The target is a DUF192 domain-containing protein from Gammaproteobacteria.

Target sequence: MIIYRNLTGLLLLLITSSAVLAMDQAQVTVGSATFRVEVAQTPHERAQGLMFRRELPPDQGMLFIQSPSRAVFWMKNTYIPLDLLYFDADGRLAQIVAEVPPCTVPDCPSYSSHTTTIRYVLELNAGAAAQHHIEIGDRLRLEP

Starting nanobody (the binder), numbered sequentially along the chain: EVQLVESGGGLVQAGGSLRLSCVASGIAKLSPNMAWYRQPPGNERDWVATIYRDNTAYADSVKGRFTVSRDNAKNTLYLQMNSLEPEDTATYYCWDTNKQIWGQGTLVTVSS

Structure prediction before any mutation:
Amino acid sequence: MIIYRNLTGLLLLLITSSAVLAMDQAQVTVGSATFRVEVAQTPHERAQGLMFRRELPPDQGMLFIQSPSRAVFWMKNTYIPLDLLYFDADGRLAQIVAEVPPCTVPDCPSYSSHTTTIRYVLELNAGAAAQHHIEIGDRLRLEP
Amino acid sequence: EVQLVESGGGLVQAGGSLRLSCVASGIAKLSPNMAWYRQPPGNERDWVATIYRDNTAYADSVKGRFTVSRDNAKNTLYLQMNSLEPEDTATYYCWDTNKQIWGQGTLVTVSS
């Protein structure tokens, strides 16, 4: 048994690329504050969010990207308290929902945006918006 | 068991001013995220203003005329309403965003 050994080996190595499921990473700046974020873009990534995380480092967060619409976010299966920052399609901070508590019960409330043009949602540790003096009107800058 | 109680509503002539207040009953504290909504007669409840610390946001229809504020020492949320118009006639509700609780409402009537 001879023959196509290297082609078969190469194909087998390519099949092991399960790491494709890792979320993209980026850097975001809000006002003068910079955070390293995981980026949730697909419906599955957005639905997963920060669920089951035991900690989030102070300089990190998660950025959710959606078609401009009403943001409807909840804390189901989220073990840590968060600040939710809602940015409009122009990247301006339109709403802060700060210090949102964890929720591990079957029925968790949703925290909806006041407006229907939210394109970005940034999740940070609870208190981060206050600590970094993040204010309504601050601009989101995204750097891949 | 926690109730939000609004006060300060009433009858006022167009161009006038009112200040609404909202307090929590018992030992409850107002949450970091508070808002005002209003329900005009025969209409749905509309967002008016939101506050978190010094951060505020307003519906376009009230910008420059209404000011939301809070006094944490008094555990009280305020809505200062200036240059009132007949279209501002509504029942005004305090909303605690973190607790997901509505207040009882206070009626504001603006006559022409």

All structures and outcomes here come from computed predictions of the complex, not from measurements.

Step 1. True or false: the N33T+A57V variant is predicted to bind about as well as the starting design?

Result: False; its predicted binding is far worse. In CDR1, binder N33 rests against target V97 and hydrogen-bonds to the backbone of target A98, while binder A57 in CDR2 only grazes target A94. With both edits, the binder cannot be placed reliably. Both new side chains branch close to the backbone and might crowd the interface, but either could be responsible. The starting design remains the working design.

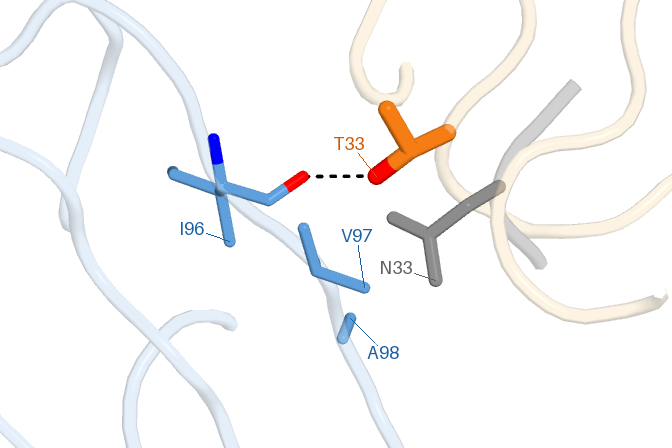
N33T beside target I96, V97 and A98, with the old side chain gray, the new one orange and target residues blue. In every panel, a dashed line is a polar contact in that particular model; the description keeps to bonds found in a majority of the models.

Step 2. What does N98A do to complex formation?

Result: Complex formation is predicted to be strongly disfavoured. Binder N98, in CDR3, hydrogen-bonds to the backbone of the target's own residue 98, an alanine. A methyl side chain cannot make such a bond, and no dependable binding mode emerges, suggesting that this polar contact helps anchor the loop. The edit is dropped.

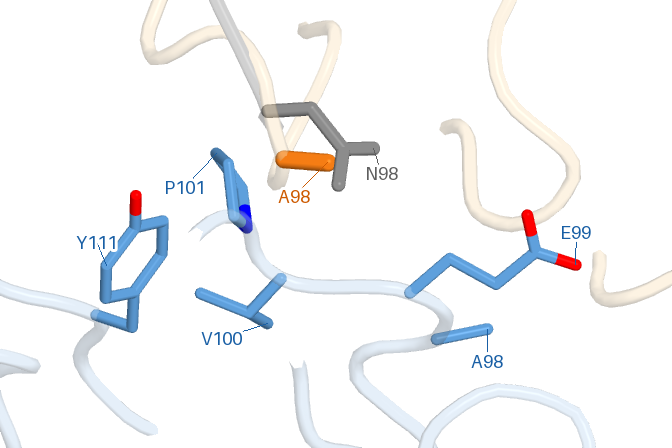
N98A with target A98, E99 and V100.

Step 3. Does P32I leave less predicted affinity than the working design has?

Result: No, it is predicted to hold more. In CDR1, binder P32 only brushes target E99, whereas isoleucine packs against target A98. A nonpolar side chain reaching farther than proline's ring plausibly covers that alanine better. P32I enters the working design.

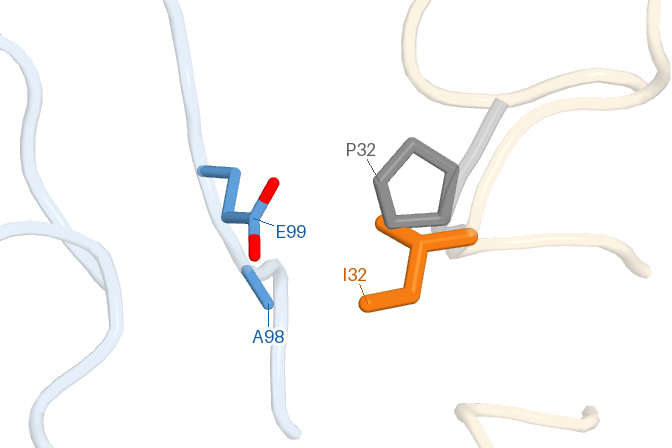
P32I with target A98 and E99.

Step 4. True or false: N55M leaves predicted binding about the same?

Result: False; the variant is predicted to bind far worse. Binder N55, in CDR2, lies against target E135 and I136 and hydrogen-bonds to the latter's backbone. Methionine keeps only the contact with target E135. Binder I32 also leaves target A98, and a hydrogen bond from binder Y37 to target H114 disappears. A long, nonpolar side chain seems to unsettle more than its own site, and N55 stays.

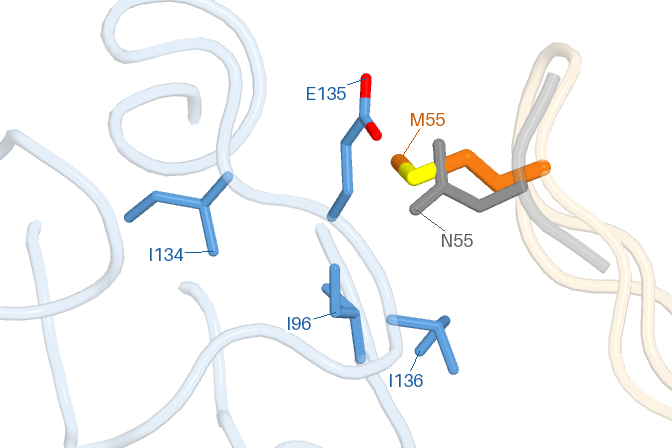
N55M with target I134, E135 and I136.

Step 5. How does complex formation respond to R53M?

Result: The prediction turns sharply against the complex. Binder R53, in CDR2, leans on target A130 in a helix, and methionine scarcely reaches that residue. Arginine's length or its charged, hydrogen-bonding tip may matter, though this small contact change hardly explains so large a loss. R53 is kept.

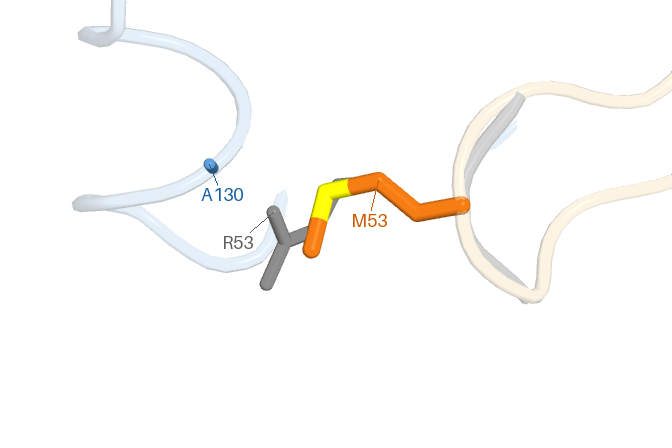
R53M beside target A130.

Step 6. Is the Y52F variant expected to retain less affinity than the working design?

Result: Yes, much less is expected. In CDR2, binder Y52 sets its ring against target I96 and A98 and hydrogen-bonds to the backbone of target A130. Phenylalanine lacks only the hydroxyl, yet the variant finds no convincing position on the target. That hydroxyl probably fixes the ring in place. Tyrosine stays.

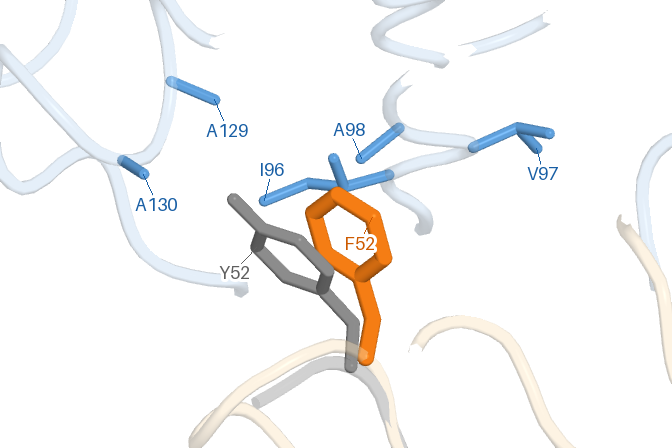
Y52F, laid onto the earlier design's pose, with target I96, A98 and A130.

Step 7. True or false: Y52F+R53L and the working design are predicted to bind about equally?

Result: False; the variant's predicted binding is far weaker. The pair replaces both binder residues that engage target A130 with nonpolar ones, and no reliable complex appears. Y52F does that alone, so all we learn about leucine is that it offers no rescue. Neither edit is kept.

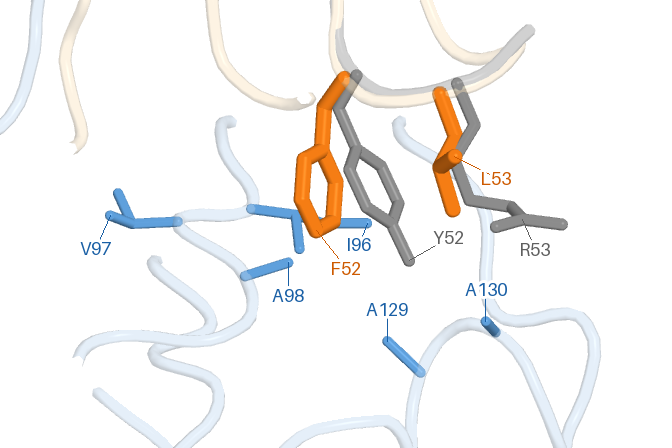
Y52F+R53L, laid onto the earlier design's pose, with target I96, A98 and A130.

Step 8. What is the effect of N55S on complex formation?

Result: Complex formation is predicted to be favoured. Like asparagine, serine at binder position 55 touches target E135 and I136 and hydrogen-bonds to the I136 backbone. Elsewhere, binder N98 gives up a bond to the backbone of target E99. These contacts do not explain the gain, though serine may make the same bond with less crowding. The working design now carries P32I+N55S.

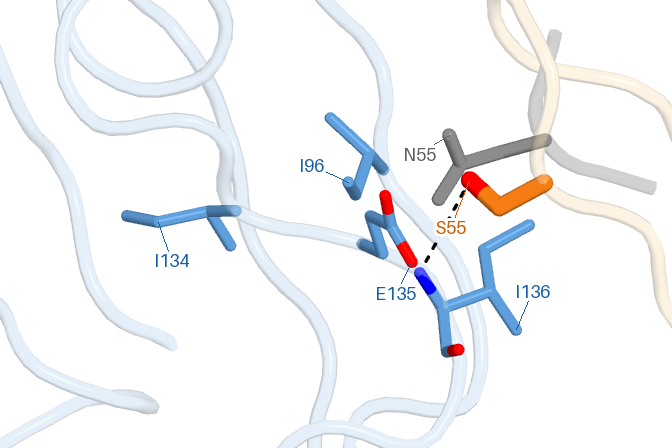
N55S with target I134, E135 and I136.

Step 9. Does Q100Y lower the predicted affinity?

Result: Yes, the variant is predicted to retain less. Binder Q100, in CDR3, sits against target P109 and Y111. Tyrosine keeps both contacts and adds a hydrogen bond to the backbone of target S110. Binder A57 gains contact with target I136, while binder T97 moves from target V97 to Y111. Perhaps that shift costs more than the new bond returns; added contacts do not guarantee a better design. Q100 stays.

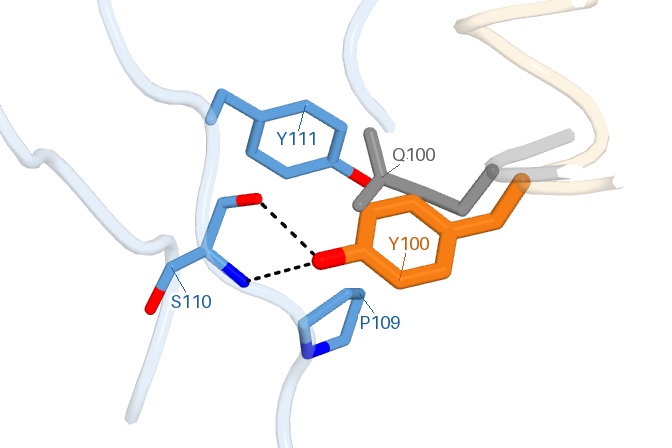
Q100Y with target P109, S110 and Y111.

Step 10. True or false: S55R makes little difference to predicted binding?

Result: False; predicted binding is far worse. Arginine might look like a partner for the acidic target E135, but it replaces a small binder serine that bonds to the backbone of target I136, and the binder's placement becomes uncertain. As with methionine, a long side chain seems ill suited to this close approach. S55 remains.

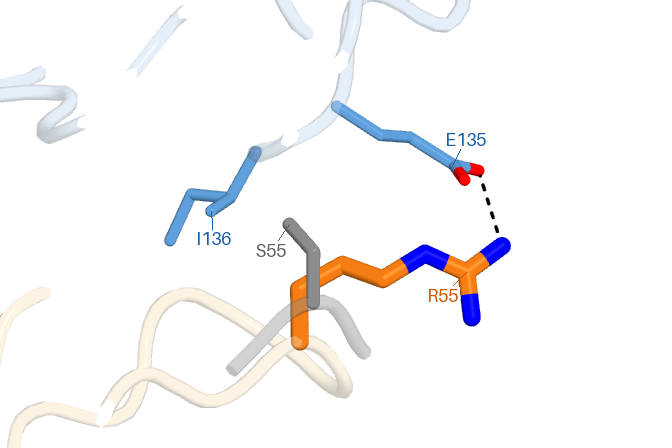
S55R with target E135 and I136.

Step 11. What happens to complex formation with R53P+S55V?

Result: It is predicted to be heavily disfavoured. The binder gives up both the arginine resting on target A130 and the serine bonded to target I136, and no trustworthy arrangement results. Proline may distort CDR2, and valine has no hydroxyl to offer, but their effects cannot be separated. Both are discarded.

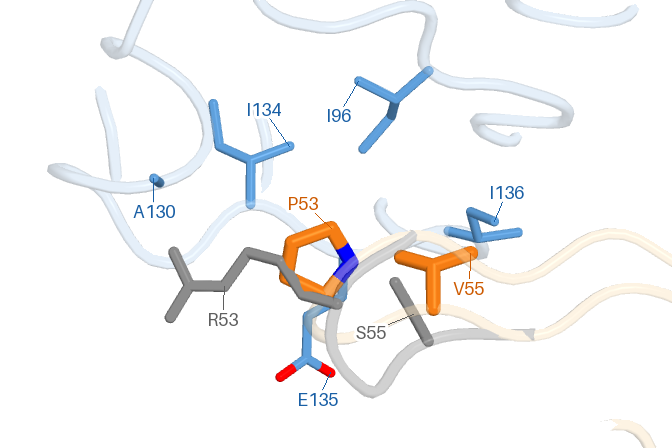
R53P+S55V, laid onto the earlier design's pose, with target A130, E135 and I136.

Step 12. With serine now at binder position 55, does Y52F reduce predicted affinity?

Result: Yes, predicted affinity again falls steeply. This time the binder can be placed. Its phenylalanine still meets target I96 and A98 and also reaches A129, but the hydrogen bond to the target A130 backbone is gone. Binder A57 picks up target I136, and binder Q100 leaves target P109. Ring packing apparently cannot make up for the hydroxyl, and Y52 is retained.

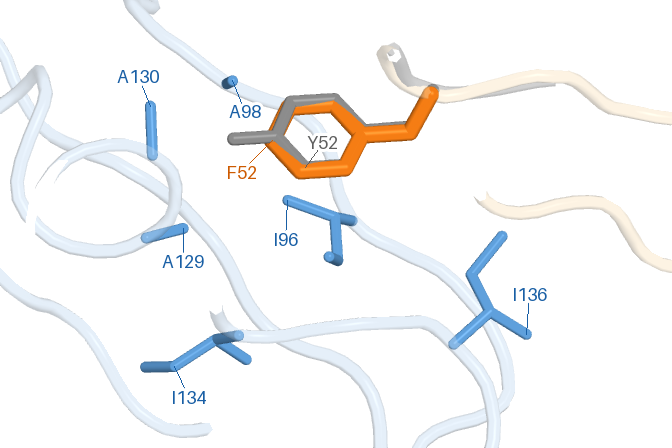
Y52F with target I96, A98, A129 and A130.

Step 13. True or false: the Y52R variant is predicted to match the working design?

Result: False; it is predicted to bind far worse. Arginine can donate hydrogen bonds, but it puts a flexible, charged chain where the binder's flat ring covers the nonpolar target I96 and A98. No credible binding mode emerges, so a donor alone seems insufficient. The edit is set aside.

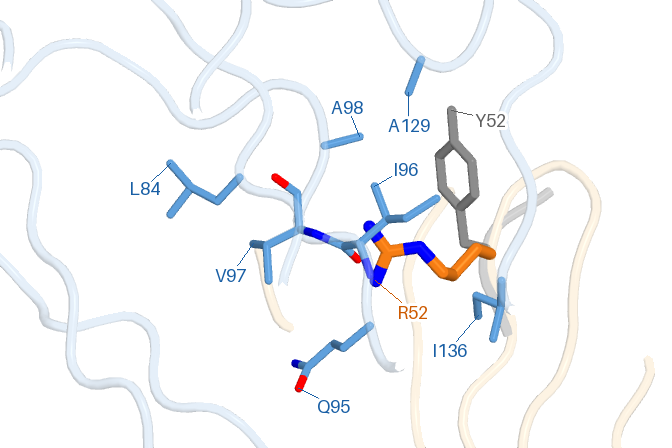
Y52R, laid onto the earlier design's pose, with target I96, A98 and A129.

Step 14. How does I32V+S55R affect complex formation?

Result: The complex is predicted to be much less favoured. Binder I32, by now only skimming target A98, is shortened, and the serine bonded to target I136 again becomes arginine. The binder has no dependable placement. Since S55R suffices for that, valine's own effect is unknown. The working design is unchanged.

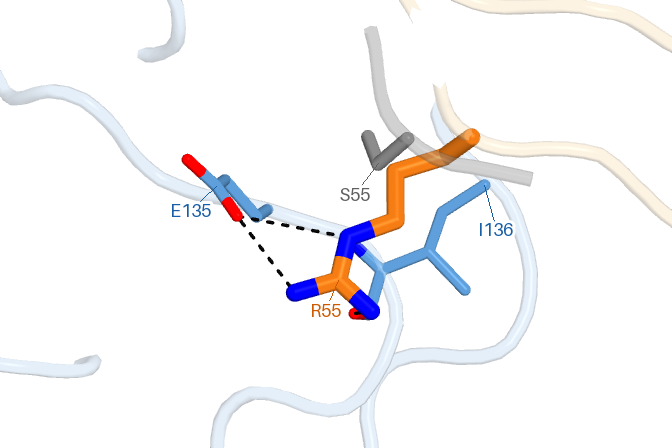
S55R with target E135 and I136.

Step 15. Is the N33S variant predicted to have less affinity than the working design?

Result: No, its predicted affinity is higher. Binder N33 touches target V97 and bonds to the target A98 backbone; serine instead bonds to the backbone of target I96, in a strand. Binder Y52 gains contact with target I136, although binder R53 and Q100 lose target A130 and P109, respectively. The shorter side chain may let the binder settle closer to the strand. Threonine also has a hydroxyl, but step 1 never tests it alone. N33S is carried forward.

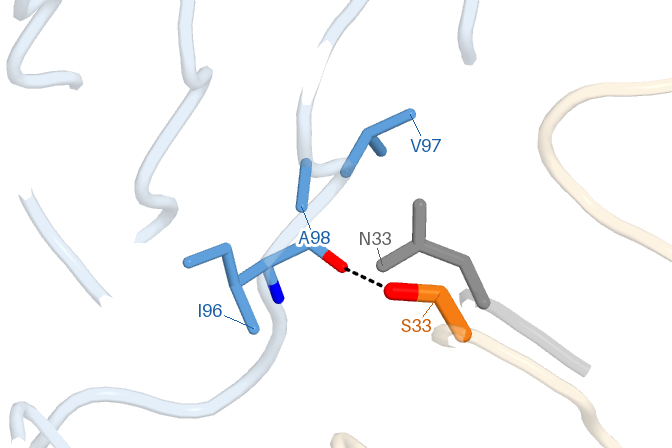
N33S with target I96, V97 and A98.

Step 16. True or false: I32L+N98T leaves predicted binding roughly where it is?

Result: False; the variant is predicted to bind better. Leucine at binder position 32 packs against target A98, which isoleucine only skims, and threonine at binder position 98 preserves asparagine's bond to that residue's backbone. Binder S33 now bonds to the same backbone, binder Y52 reaches target A129, and binder R53 returns to target A130. The fit around target A98 appears snugger, though neither edit can be credited alone. Both join the working design.

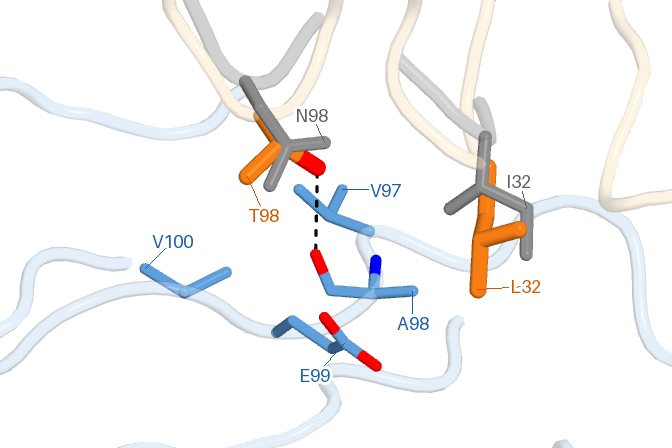
I32L+N98T with target V97, A98 and E99.

Step 17. What does Y52D mean for complex formation?

Result: Complex formation is predicted to suffer greatly. Binder Y52 now touches target I96, A98, A129 and I136 while bonding to the A130 backbone. Aspartate is short and negatively charged, a poor match for that nonpolar patch, and the variant cannot be positioned with confidence. Y52 stays.

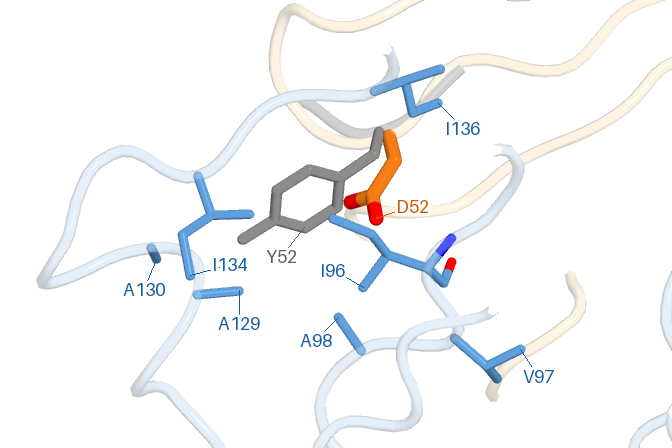
Y52D, laid onto the earlier design's pose, with target I96, A98, A129, A130 and I136.

Step 18. Does T56V+T98I retain less predicted affinity than the working design?

Result: Yes, it is predicted to retain less. At binder position 56 in CDR2, threonine and valine alike only graze target I136. Isoleucine at binder position 98 trades the bond to the target A98 backbone for packing against target V97 and V100. Binder Q100 regains target P109, but binder L32 loses target A98. The missing hydrogen bond is a likely cause, consistent with N98A, though T56V may contribute. Neither edit is adopted.

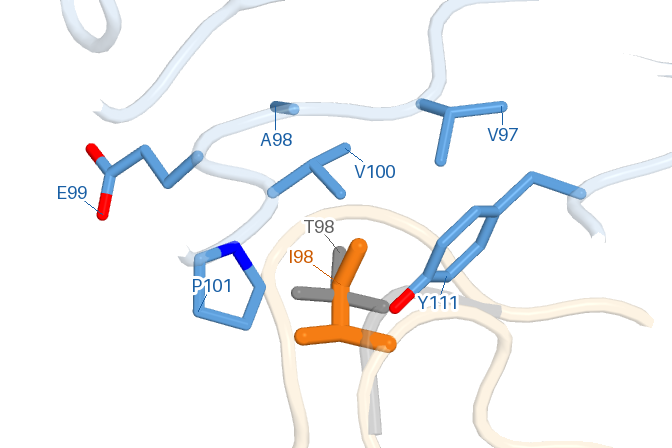
T98I with target V97, A98 and V100.

The best design comes from step 16 and differs from the start by P32L+N33S+N55S+N98T. It is predicted to bind far better than the starting design, with a confidently modelled interface.

Final sequence: EVQLVESGGGLVQAGGSLRLSCVASGIAKLSLSMAWYRQPPGNERDWVATIYRDSTAYADSVKGRFTVSRDNAKNTLYLQMNSLEPEDTATYYCWDTTKQIWGQGTLVTVSS

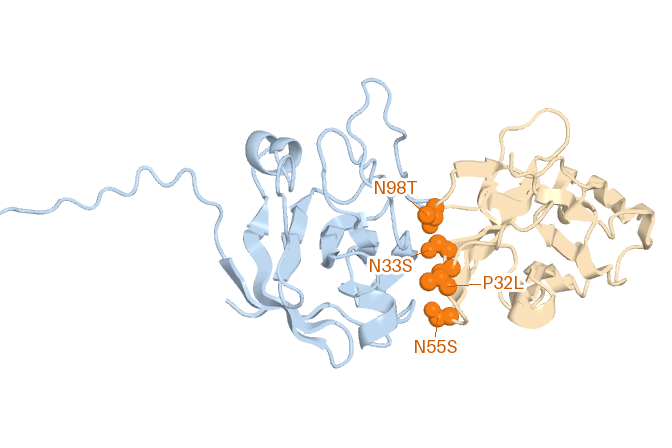
The whole final complex, with the target pale blue, the binder pale orange and side chains that differ from the start as orange spheres.

What does this target want from a binder? The predictions favour hydrogen bonds to its exposed backbone, with nonpolar packing alongside. Binder position 52 calls for tyrosine, whose ring covers target I96, A98, A129 and I136 and whose hydroxyl can reach the A130 backbone. Binder position 53 does best with arginine, which in the final model both touches and hydrogen-bonds to target A130.

Small polar side chains are favoured at three binder positions: serine at 33 for the backbone of target I96 and A98, serine at 55 for that of I136, and threonine or asparagine at 98 for that of A98. Binder position 32 suits leucine or isoleucine, next to target A98. Completing the interface, binder W47 and T50 rest on target H114, W47 also on T115, binder T97 on target V97, and binder Q100 on target Y111; of these, only Q100 is tested.

The predictions argue against phenylalanine or a charged residue at binder position 52, methionine at 53, long side chains at 55, nonpolar ones at 98 and tyrosine at 100. Above all, they warn against giving up a hydrogen bond to the target's backbone in exchange for nonpolar packing alone.